# Substitutions in a minibinder against a bacterial nucleotidyl transferase domain

The starting design is a 94-residue helical minibinder that rests its first and third helices against a bacterial polymerase nucleotidyl transferase domain-containing protein. All structures are models, and all effects on binding are computed from them rather than measured.

Target sequence: MIELKALLKQRFSEEIEKVILYGSRVIGDADEYSDYDILIVLKHDYDWQYKYLIQDVCWEIDYKYDVLTDVKIISLKELHSLRGKQPYIQNALENGVLI

Starting design: DEEEREDAREDIELRVFQFRRRAMELIAEARRLRSRRARRIIRIVRMLLEEADRIRERARTSPSLRELQRFLRILRIFKRILLILERIAARLAQ

Modelled complex:
Amino acid sequence: MIELKALLKQRFSEEIEKVILYGSRVIGDADEYSDYDILIVLKHDYDWQYKYLIQDVCWEIDYKYDVLTDVKIISLKELHSLRGKQPYIQNALENGVLI
Amino acid sequence: DEEEREDAREDIELRVFQFRRRAMELIAEARRLRSRRARRIIRIVRMLLEEADRIRERARTSPSLRELQRFLRILRIFKRILLILERIAARLAQ
């Protein structure tokens, strides 16, 4: 996962506020085939194309390191909106591991 | 919640779009290999593309959150399969 954060920062520079691992990999009920649930918090608003570019980088990491990530993206502004109140977002913020 | 359903539908659209582009790239790569194994990869990927397109269409009818979440799980399986096929194709190319 360190390589994921590094590549994201290399490609998207200062737009990455933080990268959070959450879900079964953090709670301890994951098996070897479980996804890595990843929440990427962006500093600014984004469009569909930017979201796609981030997802594309994550696919390259999945391929290179033989892992399966499930990536969700949210901006700081959205964290303070109804989207940020969703259970999976709150779980990631409260119980996730910063990577 | 209404936000969760909207989020899931947008997520499905993006994941299907990403899957289709990666699948088409793999088909192009596999065609260059001109082997029986590569032809099997192409057939599998085409079947997955058809199923991914059906999922996108079903998601657009605004089904329940439970159905949308099921679609997302299926698309994750499709991604796993495509990653495996990408590796097989890479080994055939060596």
């Amino acid at each position: 996962m360190i390589e994921l954060k590094a590549l994201l920062k290399q490609r998207f520079s200062e737009e990455i506020e933080k990268v959070i691992l959450y879900g079964s990999r953090v709670i301890g009920d994951a098996d070897e085939y479980s996804d890595y649930d990843i929440l990427i918090v962006l500093k600014h608003d984004y469009d569909w194309q930017y979201k796609y570019l981030i997802q594309d980088v994550c696919w390259e990491i999945d391929y290179k390191y033989d892992v399966l990530t499930d990536v969700k993206i949210i901006s700081l502004k959205e964290l303070h909106s109804l989207r940020g109140k969703q259970p999976y977002i709150q779980n990631a913020l409260e119980n996730g591991v910063l990577i | 919640d209404e936000e969760e359903r909207e989020d899931a539908r947008e997520d499905i659209e993006l994941r299907v779009f990403q899957f289709r582009r990666r699948a088409m790239e793999l088909i192009a790569e596999a065609r260059r290999l001109r082997s029986r194994r590569a032809r099997r990869i192409i057939r599998i990927v085409r079947m997955l593309l058809e199923e991914a397109d059906r999922i996108r269409e079903r998601a657009r009818t605004s089904p329940s959150l439970r159905e949308l979440q099921r679609f997302l799980r299926i698309l994750r399986i499709f991604k796993r399969i495509l990653l495996i096929l990408e590796r097989i194709a890479a080994r055939l190319a060596q």

On binder helix 1, L14 and F17 cover target W48 and Y52, while D7, D11 and R22 pair with target R83, K72 and D56, respectively. On helix 3, K79, L82, L83 and E86 surround target W59. Every substitution is made in the best binder so far, the incumbent.

## E4T/L83Y

E4T/L83Y is predicted to destabilize the complex strongly. In the starting design, E4 touches target Q86 and L83 sits against target W59, D62 and Y63. Tyrosine may be too bulky there, but the mutant cannot be placed reliably and neither substitution is isolated.

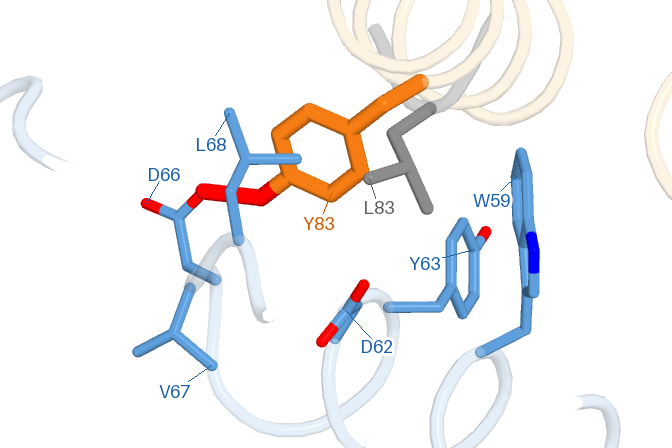
L83Y near target W59, D62 and Y63, with the old side chain gray, the new one orange and target residues blue. Throughout, dashed lines are the polar contacts of just the one model drawn; the text goes by what most predictions agree on, which may be fewer bonds.

## L14I/R80E

Together, L14I/R80E are predicted to destabilize the complex. The β-branched I14 keeps target W48 and K51 but loses Y52 and Q55. E80 gives up a backbone hydrogen bond to target Y33 and a salt bridge to target D35. Either set of losses could be responsible.

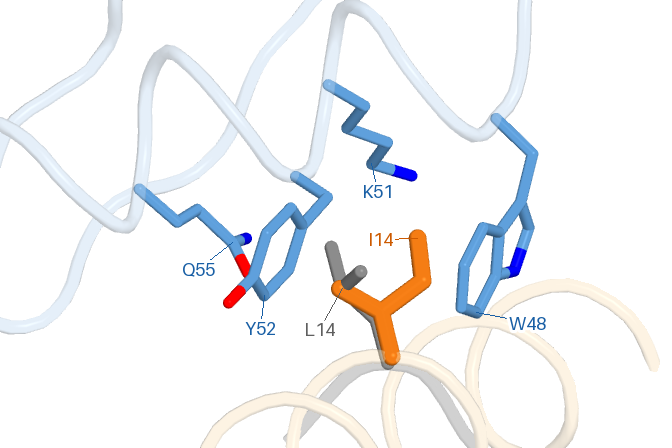
L14I beside target W48, K51, Y52 and Q55.

## Q18H/R22K

Q18H/R22K is predicted to stabilize the complex and becomes the incumbent. H18 stays against target Y52, Q55 and W59, trading a hydrogen bond to the target's Q55 backbone for one to D56. K22 keeps the salt bridge to target D56 but not that to E60. The pair may suit this patch by combining a ring for its aromatics with two partners for its aspartate.

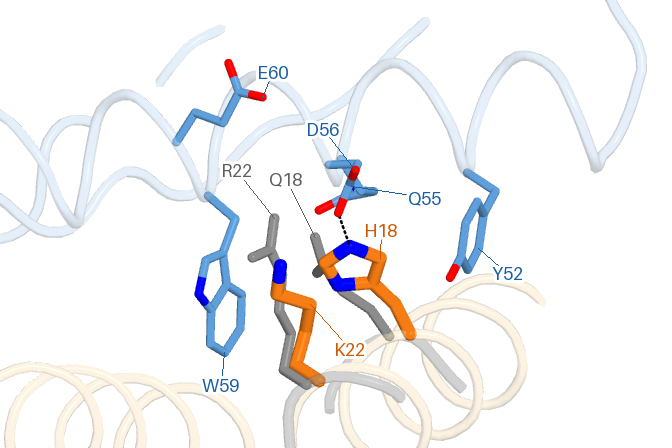
Q18H/R22K with target Y52, Q55, D56, W59 and E60.

## R15L/K22D/E86I/R87Y

Strong destabilization is predicted for R15L/K22D/E86I/R87Y. The replaced side chains form salt bridges to target D70, D56 and D66 and a hydrogen bond to target W59. No dependable model emerges, so repulsion between binder D22 and target D56 is only one plausible cause.

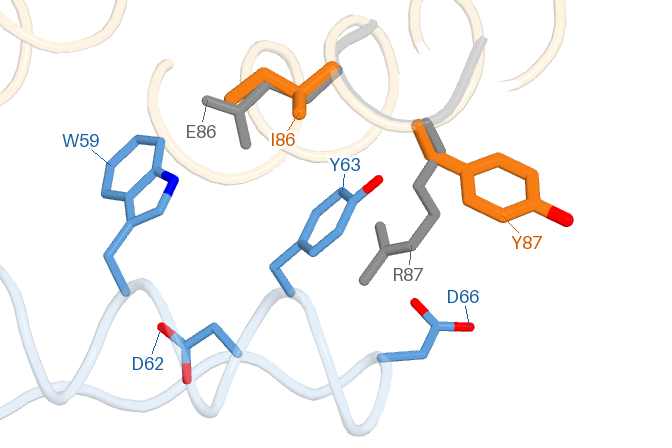
R87Y and E86I, overlaid on the incumbent's pose, near target W59, D62, Y63 and D66.

## E3M/R15K/R76L/R87K

The mutant E3M/R15K/R76L/R87K is predicted to stabilize the complex and is carried forward. M3 extends its position's contact from target L82 to R83 and Q86. L76 exchanges salt bridges for packing against target D35, L68 and D70. K15 loses its salt bridge to target D70, whereas K87 retains one to target D66. Added nonpolar contact may outweigh the lost ion pairs, though no single substitution can be credited.

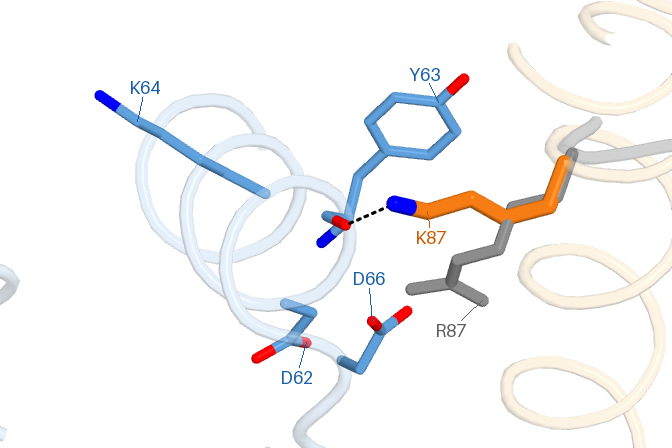
R87K beside target D62, Y63, K64 and D66.

## E4A/R56A

E4A/R56A leaves predicted stability essentially unchanged and is not adopted. A4 only grazes target Q86, and binder position 56, on helix 2, has no lasting target contact in either form. Both original side chains appear dispensable for modelled binding.

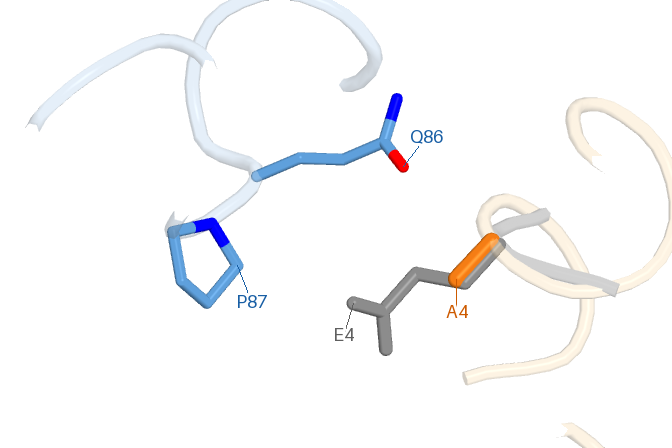
E4A near target Q86 and P87.

## H18K/K22D/R80F/L82V

H18K/K22D/R80F/L82V is predicted to destabilize the complex severely, and its docking is uncertain. It replaces both partners of target D56, removes the arginine bonded to the target's Y33 backbone and shortens a side chain lying on target W59. Any of these could contribute.

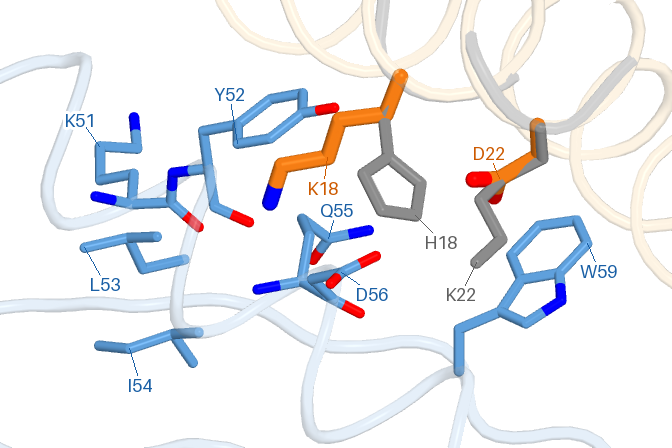
H18K and K22D, overlaid on the incumbent's pose, near target Y52, Q55, D56 and W59.

## E10D/D11S/K15D/F17Y

The predicted effect of E10D/D11S/K15D/F17Y is roughly neutral, so the incumbent stays. S11 loses the salt bridge to target K72, but D15 removes a positive charge near that lysine and hydrogen-bonds to target Q55, perhaps in compensation. Y17 covers target W48 and Y52 as phenylalanine does, and D10 makes no persistent contact.

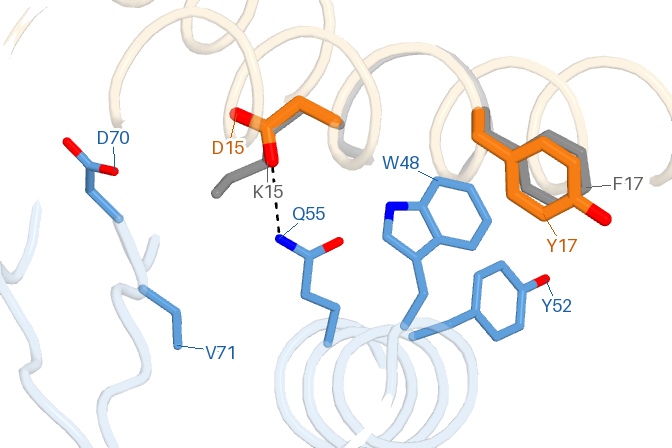
F17Y and K15D with target W48, Y52, Q55, D70 and V71.

## D1S/V16A/L85F

D1S/V16A/L85F is predicted to stabilize the complex and replaces the incumbent. None of these positions consistently touches the target before or after, so contacts do not explain the gain. An effect on the binder's own fold, such as alanine's greater helix propensity, is possible.

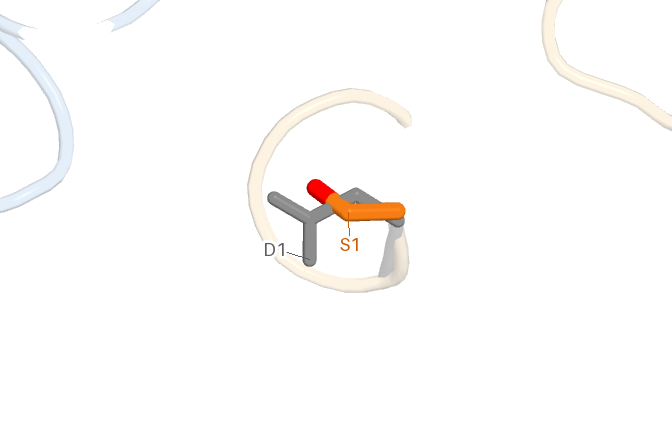
D1S, with no target residue close enough to draw.

## L83Q/A90M

For L83Q/A90M, the prediction is destabilization. Q83 keeps target W59 and D62 but loses Y63, which M90, like alanine, only brushes. Leucine probably suits this largely aromatic surface better than a polar amide does.

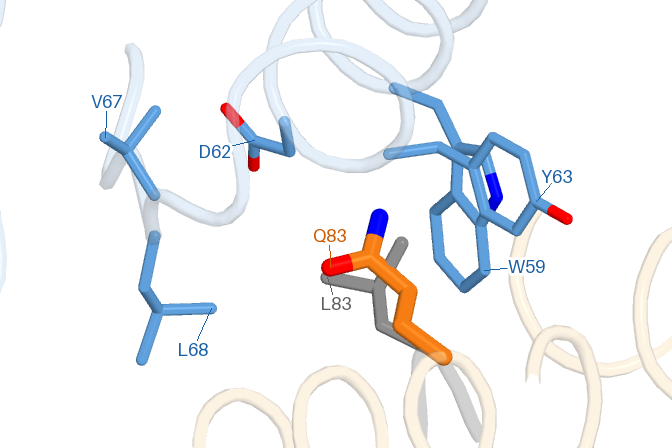
L83Q beside target W59, D62 and Y63.

## D11W/R80Y

D11W/R80Y is predicted to destabilize the complex greatly, leaving no trustworthy binding mode. Aromatic rings replace the aspartate paired with target K72 and the arginine bonded to the target's Y33 backbone. Lost polar contacts or added bulk could account for the result.

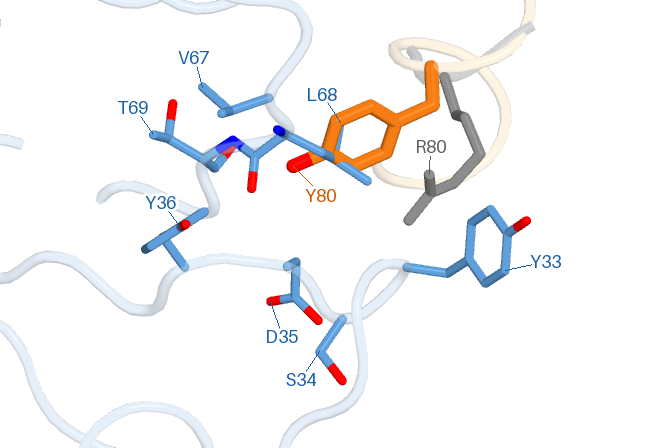
R80Y, overlaid on the incumbent's pose, near target Y33, D35 and L68.

## D11M/K22L

A large destabilization is predicted for D11M/K22L, whose placement is unresolved. Neither nonpolar side chain can form the incumbent's salt bridges to target K72 and D56. Since the mutant containing D11S tolerates losing the former, that loss alone is an unlikely explanation.

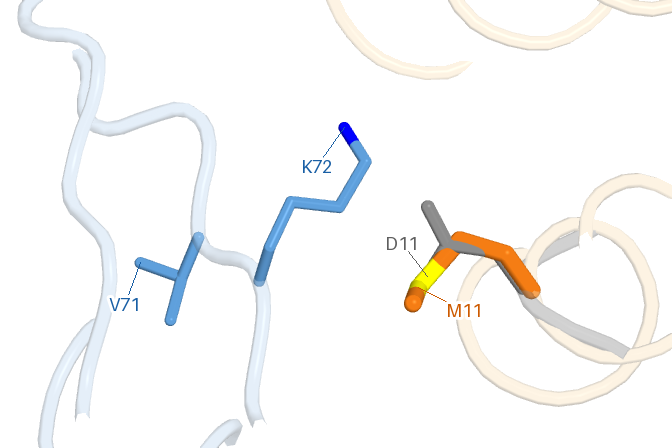
D11M, overlaid on the incumbent's pose, near target V71 and K72.

## L14R/H18T/K87L

L14R/H18T/K87L is predicted to destabilize the complex markedly. R14 loses target W48 and brings a positive charge close to target K51. T18 no longer reaches target Y52 or D56, and L87 cannot pair with target D66. Binder K22 also loses its salt bridge to target D56, so the damage appears widespread.

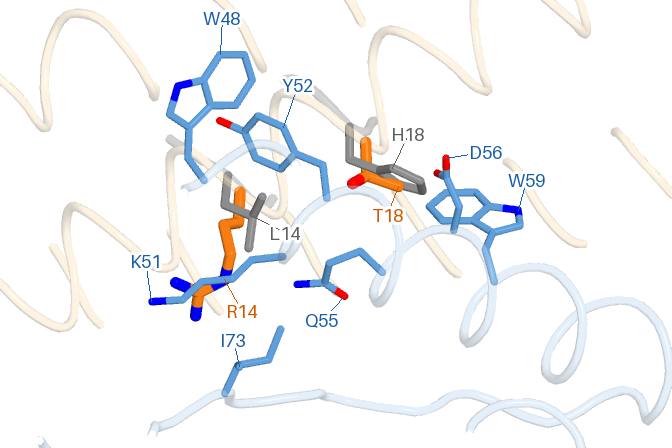
H18T and L14R with target W48, K51, Y52, D56 and W59.

## E4L/F19H/R80M/K87F

With E4L/F19H/R80M/K87F, the complex is predicted to be strongly destabilized and cannot be modelled with confidence. E4 tolerates alanine and F19 scarcely meets target W59. The likelier cause is therefore on helix 3, where R80 and K87 supply hydrogen bonds to the target backbone and K87 pairs with target D66.

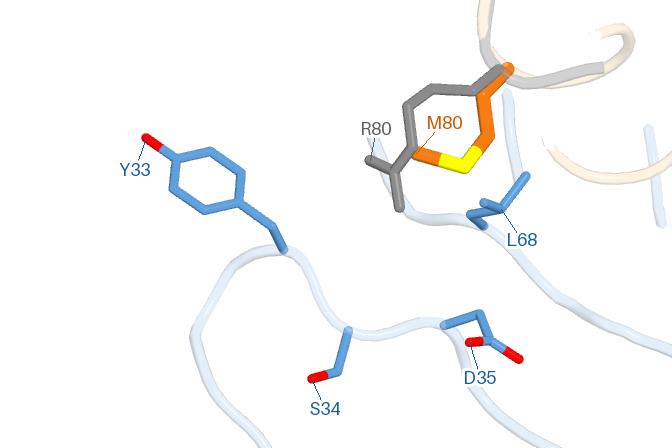
R80M, overlaid on the incumbent's pose, near target Y33, S34, D35 and L68.

## D7E/K22N

D7E/K22N is predicted to destabilize the complex. E7 preserves the salt bridge to target R83 and hydrogen bonds to target Q86 and Y88. N22 still lies against target W59 but cannot form a salt bridge with D56, which suggests that the missing charge matters.

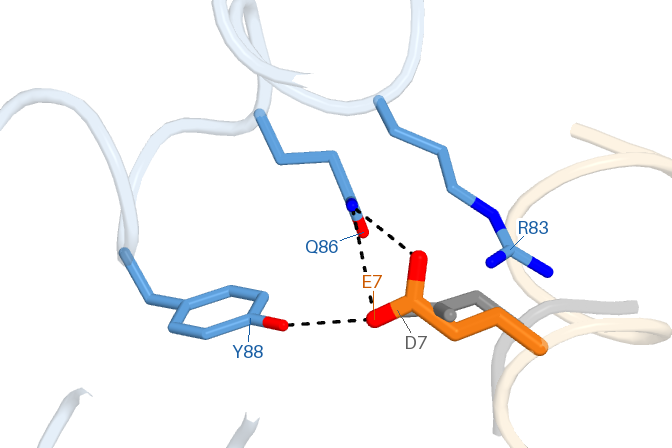
D7E beside target R83, Q86 and Y88.

## D7W/K15T/K79D/E86L

Destabilization is the predicted result of D7W/K15T/K79D/E86L. W7 and L86 offer packing without the earlier polar bonds, and T15 falls out of contact. D79 loses the salt bridge to target D62 and the hydrogen bond to the target's T69 backbone. The packing apparently fails to repay these losses.

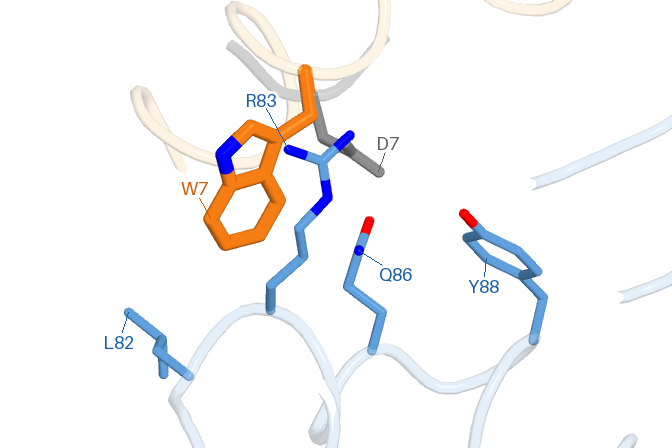
D7W beside target L82, R83, Q86 and Y88.

## H18N/R21V

H18N/R21V has little effect on predicted stability, and the incumbent is retained. N18 hydrogen-bonds to target D56 and Y52, while V21 hardly reaches the latter. In this pairing, a ring at binder position 18 seems unnecessary as long as the bond to target D56 remains.

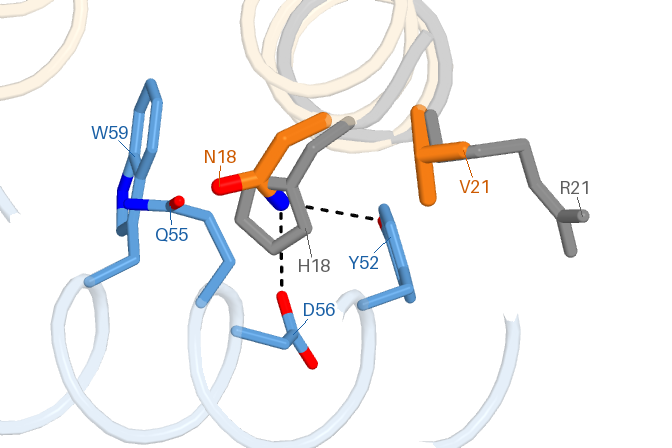
H18N/R21V with target Y52, Q55, D56 and W59.

## The resulting design and what the target favors

The best design combines Q18H/R22K, E3M/R15K/R76L/R87K and D1S/V16A/L85F, and is predicted to form a far more stable complex than the starting design.

Final design: SEMEREDAREDIELKAFHFRRKAMELIAEARRLRSRRARRIIRIVRMLLEEADRIRERARTSPSLRELQRFLRILLIFKRILLIFEKIAARLAQ

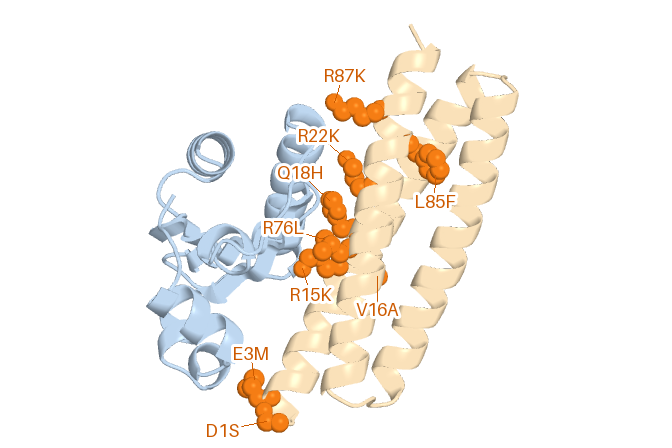
The final complex, with the target pale blue, the binder pale orange and side chains that differ from the start as orange spheres.

Because every mutant carries several substitutions, preferences at single positions are inferences. On binder helix 1, the predictions favor leucine at 14 and an aromatic residue at 17 over target W48 and Y52. Target D56 is best met by histidine or asparagine at 18 and a positive charge at 22. An acid at 7 complements target R83, with methionine at 3 packing nearby.

On helix 3, the predictions favor leucine at 83 against target W59 and Y63, and accept leucine at 76. They also favor basic residues at 79, 80 and 87, which engage target D62, the Y33 backbone and D66, respectively.

They disfavor mutants that remove the positive charge at 22, place one at 14, put glutamine or tyrosine at 83, or introduce large nonpolar or aromatic side chains at 11, 80 or 87. The best-modelled binders cover the target's aromatic residues while keeping polar partners for the aspartates around them.